The target is an anti-sigma factor antagonist from Actinomycetes: MGLWVGSEVFNGWRVVAVVGELDFDTVPMLATRLEEDVTGGWAVLDLGGVTFMTSAGLALLLEWHRRLAEKGGALRIAAPQAQVLRLFALADVVHVLDVRGTTQEACG

The starting antibody Fv, with heavy (HC) and light (LC) chains each numbered sequentially: VH: QVQLVQSGAEVKKPGASVKVSCKASGYTFIVSSIHWVRQAPGQGLEWMGRIPIFNNDTKYAPRLQDRVTMTRDTSTSTVYMELSSLRSEDTAVYYCARMGWFTSDGEPPEDYWGQGTTVTVSS VL: DVVMTQSPLSLPVTLGQPASISCKSSQSLVDSSGITELNWFQQRPGQSPRRLIYKLSKRDSGVPDRFSGSGSGTDFTLKISRVEAEDVGVYYCMQDLQFPYTFGQGTRLEIK

Predicted structure:
């Protein structure tokens, strides 16, 4: 139930890992963690534990993609499940988000 | 309330192995990494390794990687650390700890440490 | 391995006075997102360690505000604004940017 958000470093990369459902009710927790843990540069958002995502979740991803790009960095998305990838395709943002199959690939 | 409870003290001979358990309660076990840290008598802290709970990226300190194995049992919320080929310099207090963080409710993180397990290696 | 060097190793202080502990790392502790991965731990006599500060300057839940962390790059400081009797113990800095994670040697704080 709900959302768990963790933050740790993997090979020098900031990884924010998300577990649960990412919707209107849970997005504020992820937003808070991103504000605290990501000040610029490059970050990885590991979605391997996300079982469900709504447009509210997608909007947050796009906002952070834009923020980091404006500061000369990048947001990478790691390990999204098939249903999340389908949301990306339906919203026509596959060409916008930098998606990698694993966290290790995202940190390379 | 979060608790990490470790197994009891052990006395071992050189060449033996020891397996220390660390049982977690009071939080969702699957969302945290557990670290093992040891402290030889009168000495500082030495990080031994980290077992993340939700993926398979366990890391060991290179000095110990040939002798240490960390495993988990999610059904009992327990993490284990096994150190083989024991030497007298392995005499120490062994701690499990939750030091890094998942949070579910926006509160500042806090760490939690087990009470420590004394392992004495003597001939 | 990232080497963490603390000074002083022994710090006698008078109750109510400030204390300051230095920690230097052999390389930058700044991660890909701009966060400094420097932590401070306290170990009171006979107890397990306890984290006081994470990510350079953020206090763990329940840590008194007389403890503060600061620094940049490779040079870090833990300050206690007014030392209380309960602050006796050993203080460790620790980096969690790169494996293996490493601690400083420890600074023993004592009341004189």
């Amino acid at each position: 139930m709900g959302l768990w958000v963790g933050s740790e470093v993997f090979n020098g990369w900031r990884v924010v890992a998300v577990v649960g459902e990412l919707d209107f009710d849970t997005v504020p927790m992820l937003a808070t963690r991103l504000e605290e843990d990501v000040t610029g540069g490059w970050a990885v958002l590991d979605l391997g534990g996300v079982t469900f995502m709504t447009s509210a979740g997608l909007a947050l991803l796009l906002e952070w993609h834009r923020r980091l790009a404006e500061k000369g960095g990048a947001l990478r998305i790691a390990a999204p499940q098939a249903q999340v990838l389908r949301l990306f395709a339906l919203a026509d943002v596959v060409h916008v988000l930098d998606v990698r199959g694993t966290t290790q690939e995202a940190c390379g | 309330q979060v608790q990490l409870v470790q197994s009891g003290a052990e006395v071992k001979k050189p060449g033996a192995s020891v397996k220390v358990s660390c049982k977690a309660s009071g939080y969702t076990f699957i969302v945290s990494s557990i670290h093992w840290v040891r402290q030889a008598p009168g000495q500082g802290l030495e990080w031994m390794g980290r077992i993340p709970i939700f993926n398979n990226d366990t890391k060991y300190a290179p000095r110990l990687q040939d002798r240490v194995t960390m495993t988990r049992d999610t059904s009992t919320s327990t993490v284990y650390m096994e150190l083989s080929s024991l030497r007298s310099e392995d005499t120490a207090v062994y701690y499990c700890a939750r030091m890094g963080w998942f949070t579910s409710d926006g509160e500042p993180p806090e760490d939690y440490w087990g009470q420590g397990t004394t392992v004495t290696v003597s001939s | 391995d990232v080497v963490m060097t603390q000074s002083p190793l022994s710090l006698p202080v008078t109750l109510g006075q400030p204390a300051s502990i230095s920690c230097k790392s052999s390389q930058s502790l700044v991660d890909s997102s701009g966060i400094t991965e420097l932590n401070w731990f306290q170990q009171r006599p006979g107890q397990s360690p306890r984290r006081l500060i994470y990510k350079l300057s953020k206090r763990d839940s329940g840590v008194p505000d007389r403890f503060s962390g600061s620094g940049s790059g490779t040079d870090f400081t833990l300050k206690i604004s007014r030392v209380e009797a309960e602050d006796v113990g050993v203080y460790y800095c620790m980096q969690d940017l790169q494996f293996p994670y490493t601690f400083g040697q420890g600074t023993r704080l004592e009341i004189k």

All structures and outcomes described here were computed, and remain predictions untested by experiment.

## Candidate 1

Predicted affinity after LC S33A + LC E37I stood far below that of the running best, the starting design. LC Ser33 had hydrogen-bonded to the backbone of target Asp37, while LC Glu37 had formed a salt bridge with target Arg14. Neither replacement side chain can make such bonds, which may explain why the complex could not be placed reliably, though the blame could not be divided.

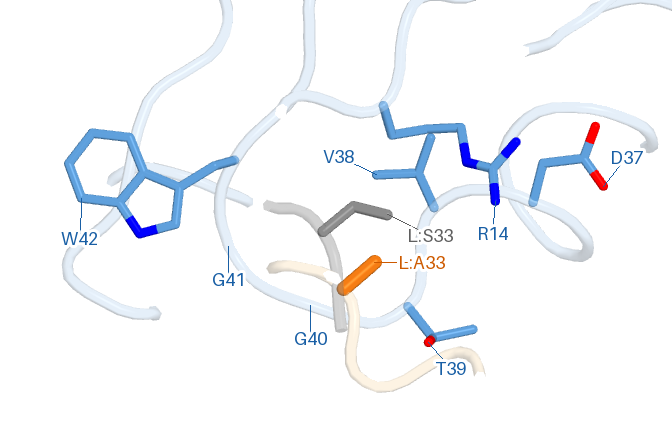
LC S33A near target Arg14, Asp37 and Thr39, with the old side chain gray, the new one orange and target residues blue. Throughout, dashed lines are the polar contacts of just the one model drawn; some don't hold up in repeat predictions, and the text doesn't count them.

## Candidate 2

Checked in silico, HC F102D + HC T103Y looked like a wash and was not kept. In CDR-H3, HC Phe102 had only grazed target Trp4 and Val5, as did the aspartate. HC Thr103 and its replacement were similarly peripheral, near target Met29. So little contact probably left the chemistry of either side chain unimportant.

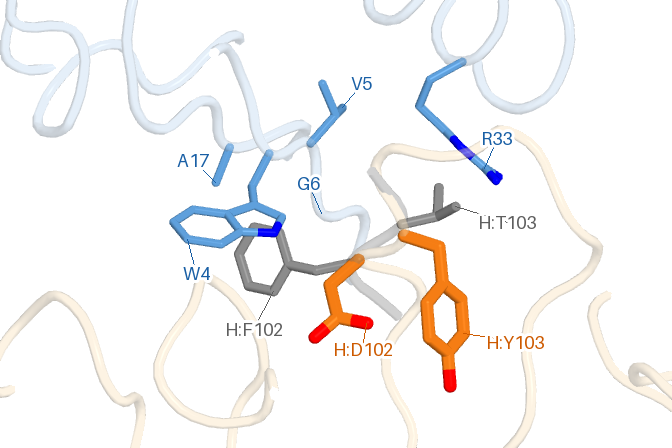
HC F102D + HC T103Y beside target Trp4, Val5 and Arg33.

## Candidate 3

With HC F102T + HC T103S, the modelled complex seemed about as tightly bound, and the start remained the running best. HC Thr102 gained a main-chain hydrogen bond with target Val5, while HC Ser103 stayed at the margin. That bond was apparently insufficient to give these smaller residues an advantage.

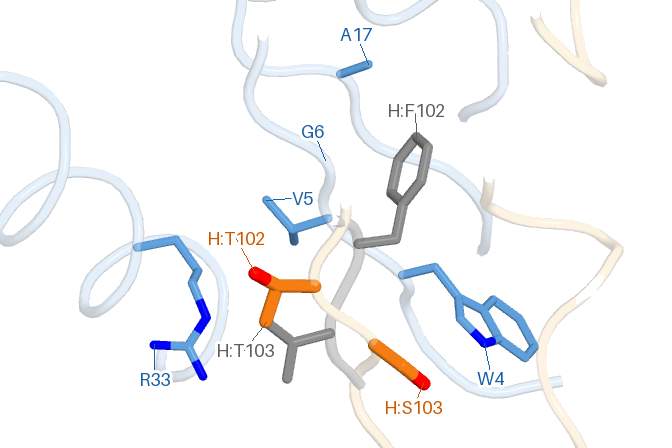
HC F102T + HC T103S beside target Trp4, Val5 and Arg33.

## Candidate 4

Incorporating HC D105V + LC S32T was predicted to reduce affinity, and the pair was dropped. HC Asp105 had only brushed target Met29, whereas LC Ser32 had sat against target Trp13 and Trp42, hydrogen-bonding to the target backbone at Gly12, Arg14 and Trp42. No dependable structure emerged to show whether the lost charge or the added methyl mattered.

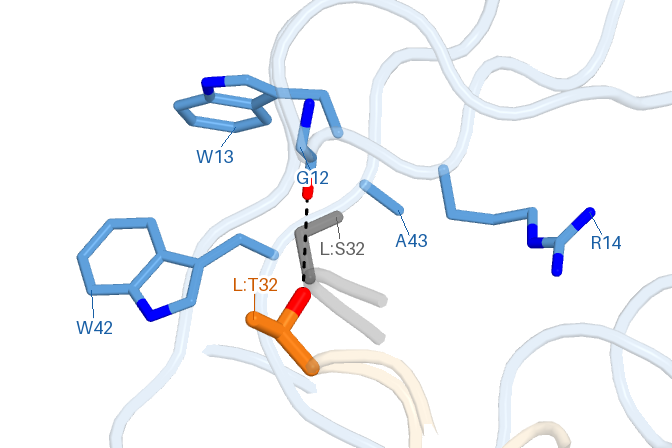
LC S32T among target Gly12, Trp13, Arg14 and Trp42.

## Candidate 5

Computed affinity after HC V31Y + LC D31H stood roughly level with that of the running best, which stayed in place. HC Val31 had rested on target Trp4; the longer tyrosine met target Val19 instead. LC His31 kept the aspartate's contact with target Val9 but lost its salt bridge to target Arg14, and neighboring CDR-L1 contacts also thinned. The new packing may have offset these losses, or they may have cost little.

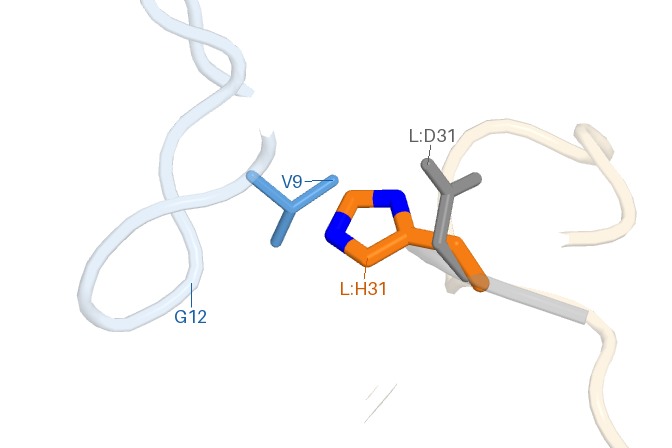
LC D31H near target Val9 and Gly12, with the old binder superposed on the new pose.

## Candidate 6

In silico, LC I35R + LC E37I looked like a downgrade and was discarded. LC Ile35 had lain against target Asp37, and LC Glu37 had paired with target Arg14. The new binding geometry was uncertain, but removing an acid and adding a base near that arginine plausibly spoiled the charge match.

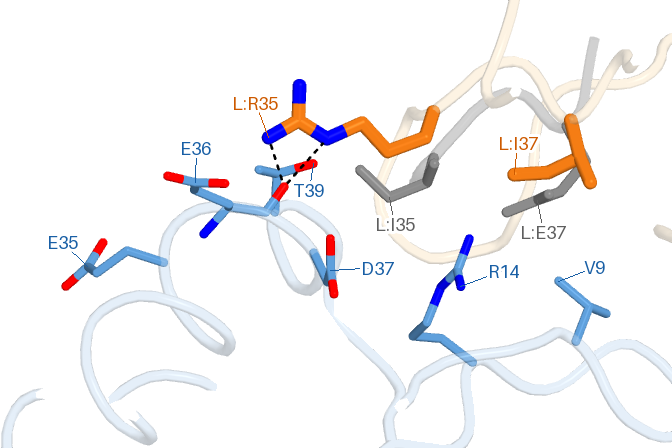
LC I35R + LC E37I near target Val9, Arg14 and Asp37.

## Candidate 7

With HC F102Y + LC L97N, the predicted complex seemed more tightly bound, and this became the running best. Where the phenylalanine had made only glancing contact, HC Tyr102 lay against target Arg33 and formed a main-chain hydrogen bond with target Val5. In CDR-L3, LC Asn97 replaced a scarcely engaged leucine and bonded backbone to backbone with target Gly12, while the backbone of LC Phe99 gained a bond to target Asn11. Because these bonds used the binder's main chain, better seating of the loops seemed likely, though neither substitution could be credited alone.

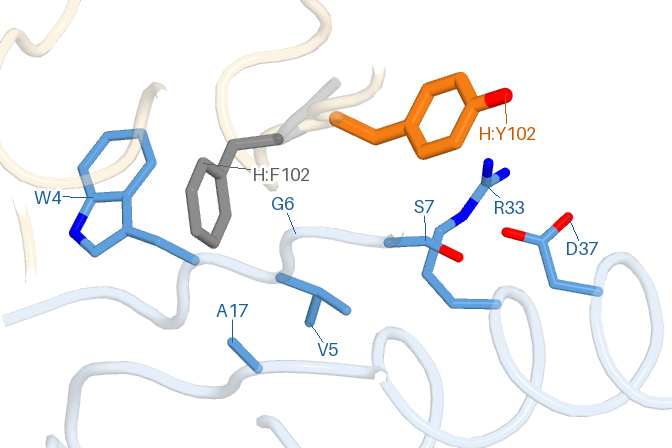
HC F102Y beside target Trp4, Val5 and Arg33.

## Candidate 8

Introducing HC Y102T + LC E37W was predicted to cut affinity sharply, so candidate 7 stood. Threonine removed the ring that had met target Arg33, and tryptophan put a bulky, neutral group where LC Glu37 had paired with target Arg14. The complex could not be modelled with confidence, but loss of that glutamate again accompanied a setback.

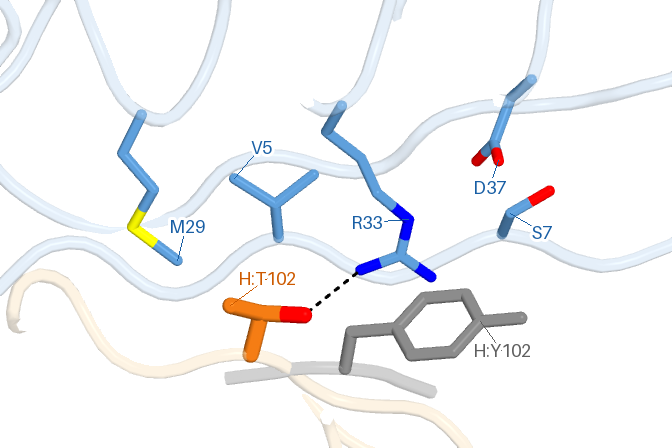
HC Y102T near target Val5, Met29 and Arg33.

## Candidate 9

Expected affinity after HC S104V + LC S32I fell far below that of the running best, and neither was retained. HC Ser104 had hydrogen-bonded to the backbone of target Leu3, much as LC Ser32 had to that of target Arg14 and Trp42. No reliable arrangement was found. Hydrophobic, branched residues are probably poor substitutes for hydroxyls tucked against polar backbone.

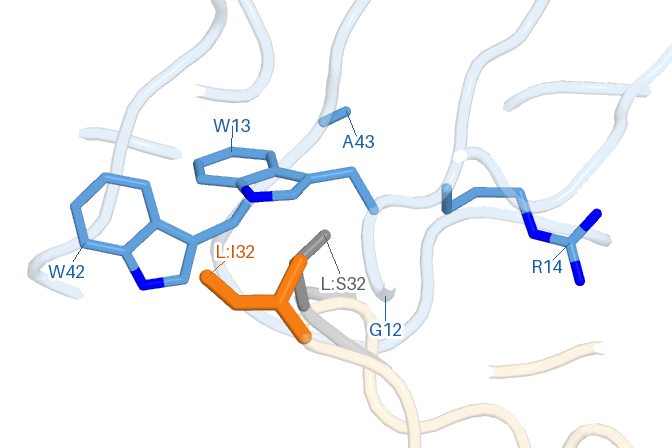
LC S32I among target Trp13, Arg14 and Trp42.

## Candidate 10

Checked computationally, LC S32T + LC D96S looked neutral, leaving candidate 7 in place. LC Thr32 preserved the serine's contacts and added a bond to the backbone of target Gly12; LC Ser96, like the aspartate, only skimmed target Val9. Threonine, which retains a hydroxyl, could therefore fit here, hinting that candidate 4 had suffered from HC D105V or from its different background.

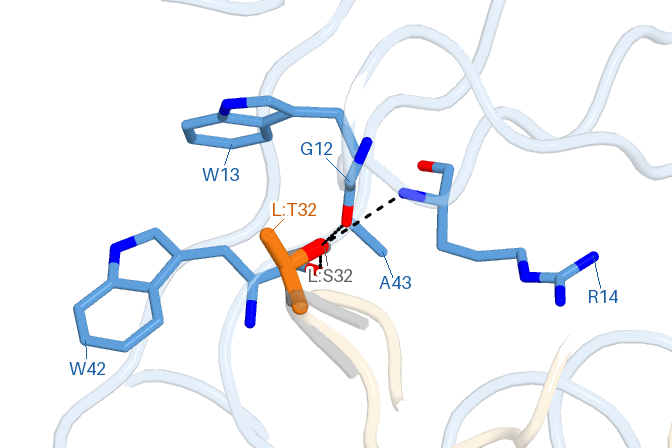
LC S32T beside target Gly12, Arg14 and Trp42.

## Candidate 11

With HC V31I + LC S32G, the complex seemed far more loosely bound in the prediction, and the pair was set aside. HC Val31 had nestled against target Trp4 and Val19, where isoleucine would need more room. Glycine stripped the hydroxyl from LC Ser32 and may have made CDR-L1 too flexible. Without a trustworthy structure, either explanation remained possible.

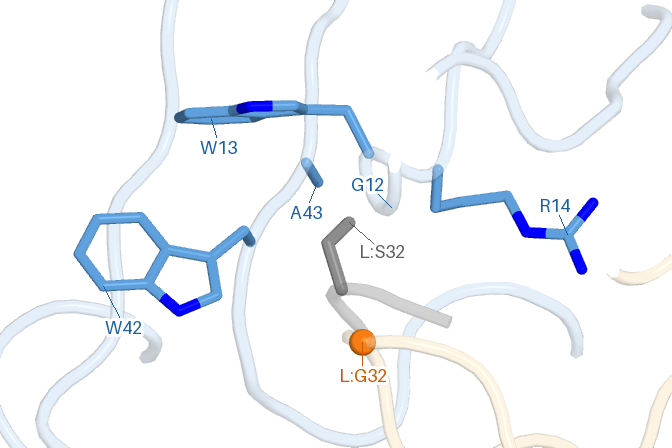
LC S32G near target Gly12, Trp13 and Trp42.

## Candidate 12

Incorporating LC G34L + LC N97G lowered predicted affinity, and the running best was unchanged. LC Leu34 leaned on target Thr39, which the glycine had hardly reached, but LC Gly97 lost the asparagine's main-chain bond to target Gly12. LC Ser32 also lost its bonds to target Gly12 and Arg14. The added packing apparently could not repay the disturbed hydrogen bonding.

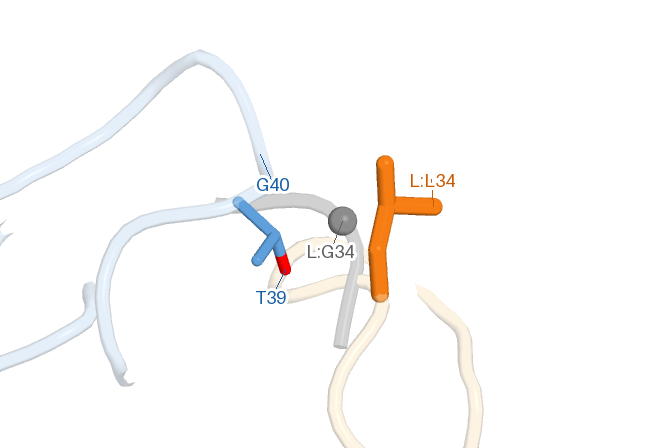
LC G34L beside target Thr39 and Gly40.

## Candidate 13

Predicted affinity after HC P52Q + HC Y102F stood far above that of the running best, and both were carried forward. HC Pro52 had made no consistent contact, and HC Gln52 only grazed target Ala17. The restored HC Phe102 kept the tyrosine's contacts with target Val5 and Arg33, so those did not require the hydroxyl.

Elsewhere, HC Trp101 gained packing against target Val19 and CDR-L1 rearranged its contacts, while HC Ser33 lost a bond to target Glu8 and HC Asp57 left target Phe10. Replacing proline may have let CDR-H2 and its neighbors settle better, but the contacts did not explain so large a gain.

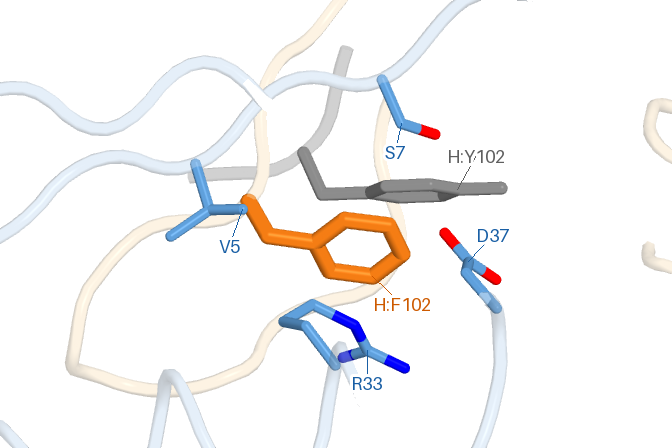
HC Y102F near target Val5, Ser7 and Arg33.

## Candidate 14

Checked in silico on this background, HC F102D + HC T103Y looked like a downgrade and was not adopted. HC Asp102 formed a salt bridge with target Arg33 but gave up the ring's packing and the main-chain bond to target Val5. HC Tyr103 rested on target Trp4, as the threonine had. The same pair had been neutral in candidate 2, probably because the loop then had less to lose.

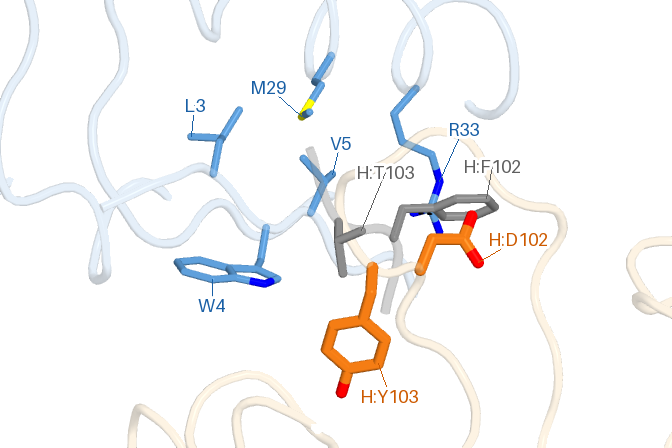
HC F102D + HC T103Y beside target Trp4, Val5 and Arg33.

## Candidate 15

With HC R50N + HC F54L, the modelled complex seemed much more loosely bound, and candidate 13 stood. The short, neutral HC Asn50 could not maintain the arginine's salt bridge with target Glu8. HC Phe54 had covered target Ala17, Val19, Gly48 and Gly49, a patch that leucine scarcely reached. Such small residues likely suit a broad aromatic ring, although the two losses were not separated.

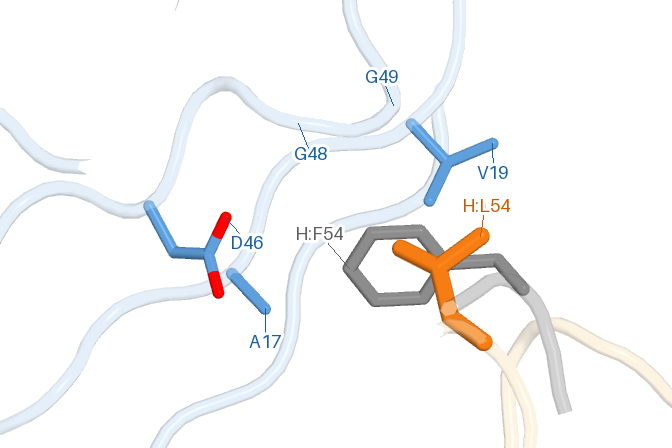
HC F54L near target Ala17, Val19, Gly48 and Gly49.

## Candidate 16

Introducing LC S32Q + LC E37D was expected to reduce affinity, and the running best held. LC Asp37 kept the salt bridge to target Arg14 but lost the glutamate's packing against target Val9. LC Gln32 bonded to the target backbone at Gly12 instead of Trp42, and the side chain of LC Ser33 lost its bonds to target Asp37, Thr39 and Gly40. Side-chain length thus seemed to matter here even when polarity was conserved.

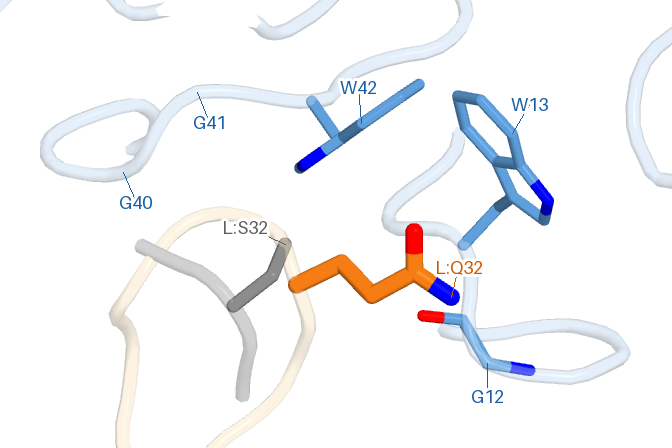
LC S32Q among target Gly12, Gly41 and Trp42.

## What the target wants

The best design overall was candidate 13, which differed from the start by HC P52Q + LC L97N and was predicted to bind far better, with a confidently modelled interface: VH: QVQLVQSGAEVKKPGASVKVSCKASGYTFIVSSIHWVRQAPGQGLEWMGRIQIFNNDTKYAPRLQDRVTMTRDTSTSTVYMELSSLRSEDTAVYYCARMGWFTSDGEPPEDYWGQGTTVTVSS VL: DVVMTQSPLSLPVTLGQPASISCKSSQSLVDSSGITELNWFQQRPGQSPRRLIYKLSKRDSGVPDRFSGSGSGTDFTLKISRVEAEDVGVYYCMQDNQFPYTFGQGTRLEIK

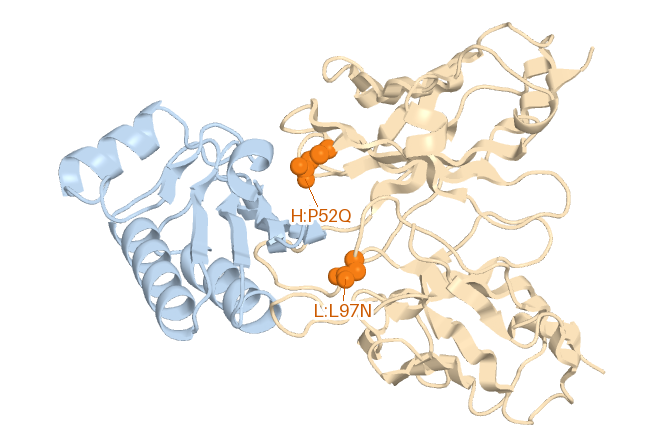
The whole final complex, with the target pale blue, the binder pale orange and side chains that differ from the start as orange spheres.

On the heavy chain, the predictions favored aromatic cover of the target's strands: HC Phe54 and HC Trp101 over target Ala17 and Val19, supported by HC Val31 against target Trp4. They also favored a long, basic HC Arg50 opposite target Glu8, a ring at HC 102 against target Arg33, and main-chain pairing of HC Phe102 and HC Ser104 with target Val5 and Leu3.

On the light chain, they favored small hydroxyl residues at LC 32 and LC 33 against the target backbone, and a full-length LC Glu37 reaching both target Arg14 and Val9. LC Asp31 and LC Lys55 added salt bridges to target Arg14 and Asp37, respectively, though the former appeared replaceable. HC Gln52 and LC Asn97 were favored together, perhaps for their effect on loop shape.

Since substitutions always came in pairs, the warnings were inferences: avoid removing the charge at LC 37 or HC 50, shrinking the engaged aromatic rings, or exchanging the backbone-binding serines for residues without a hydroxyl.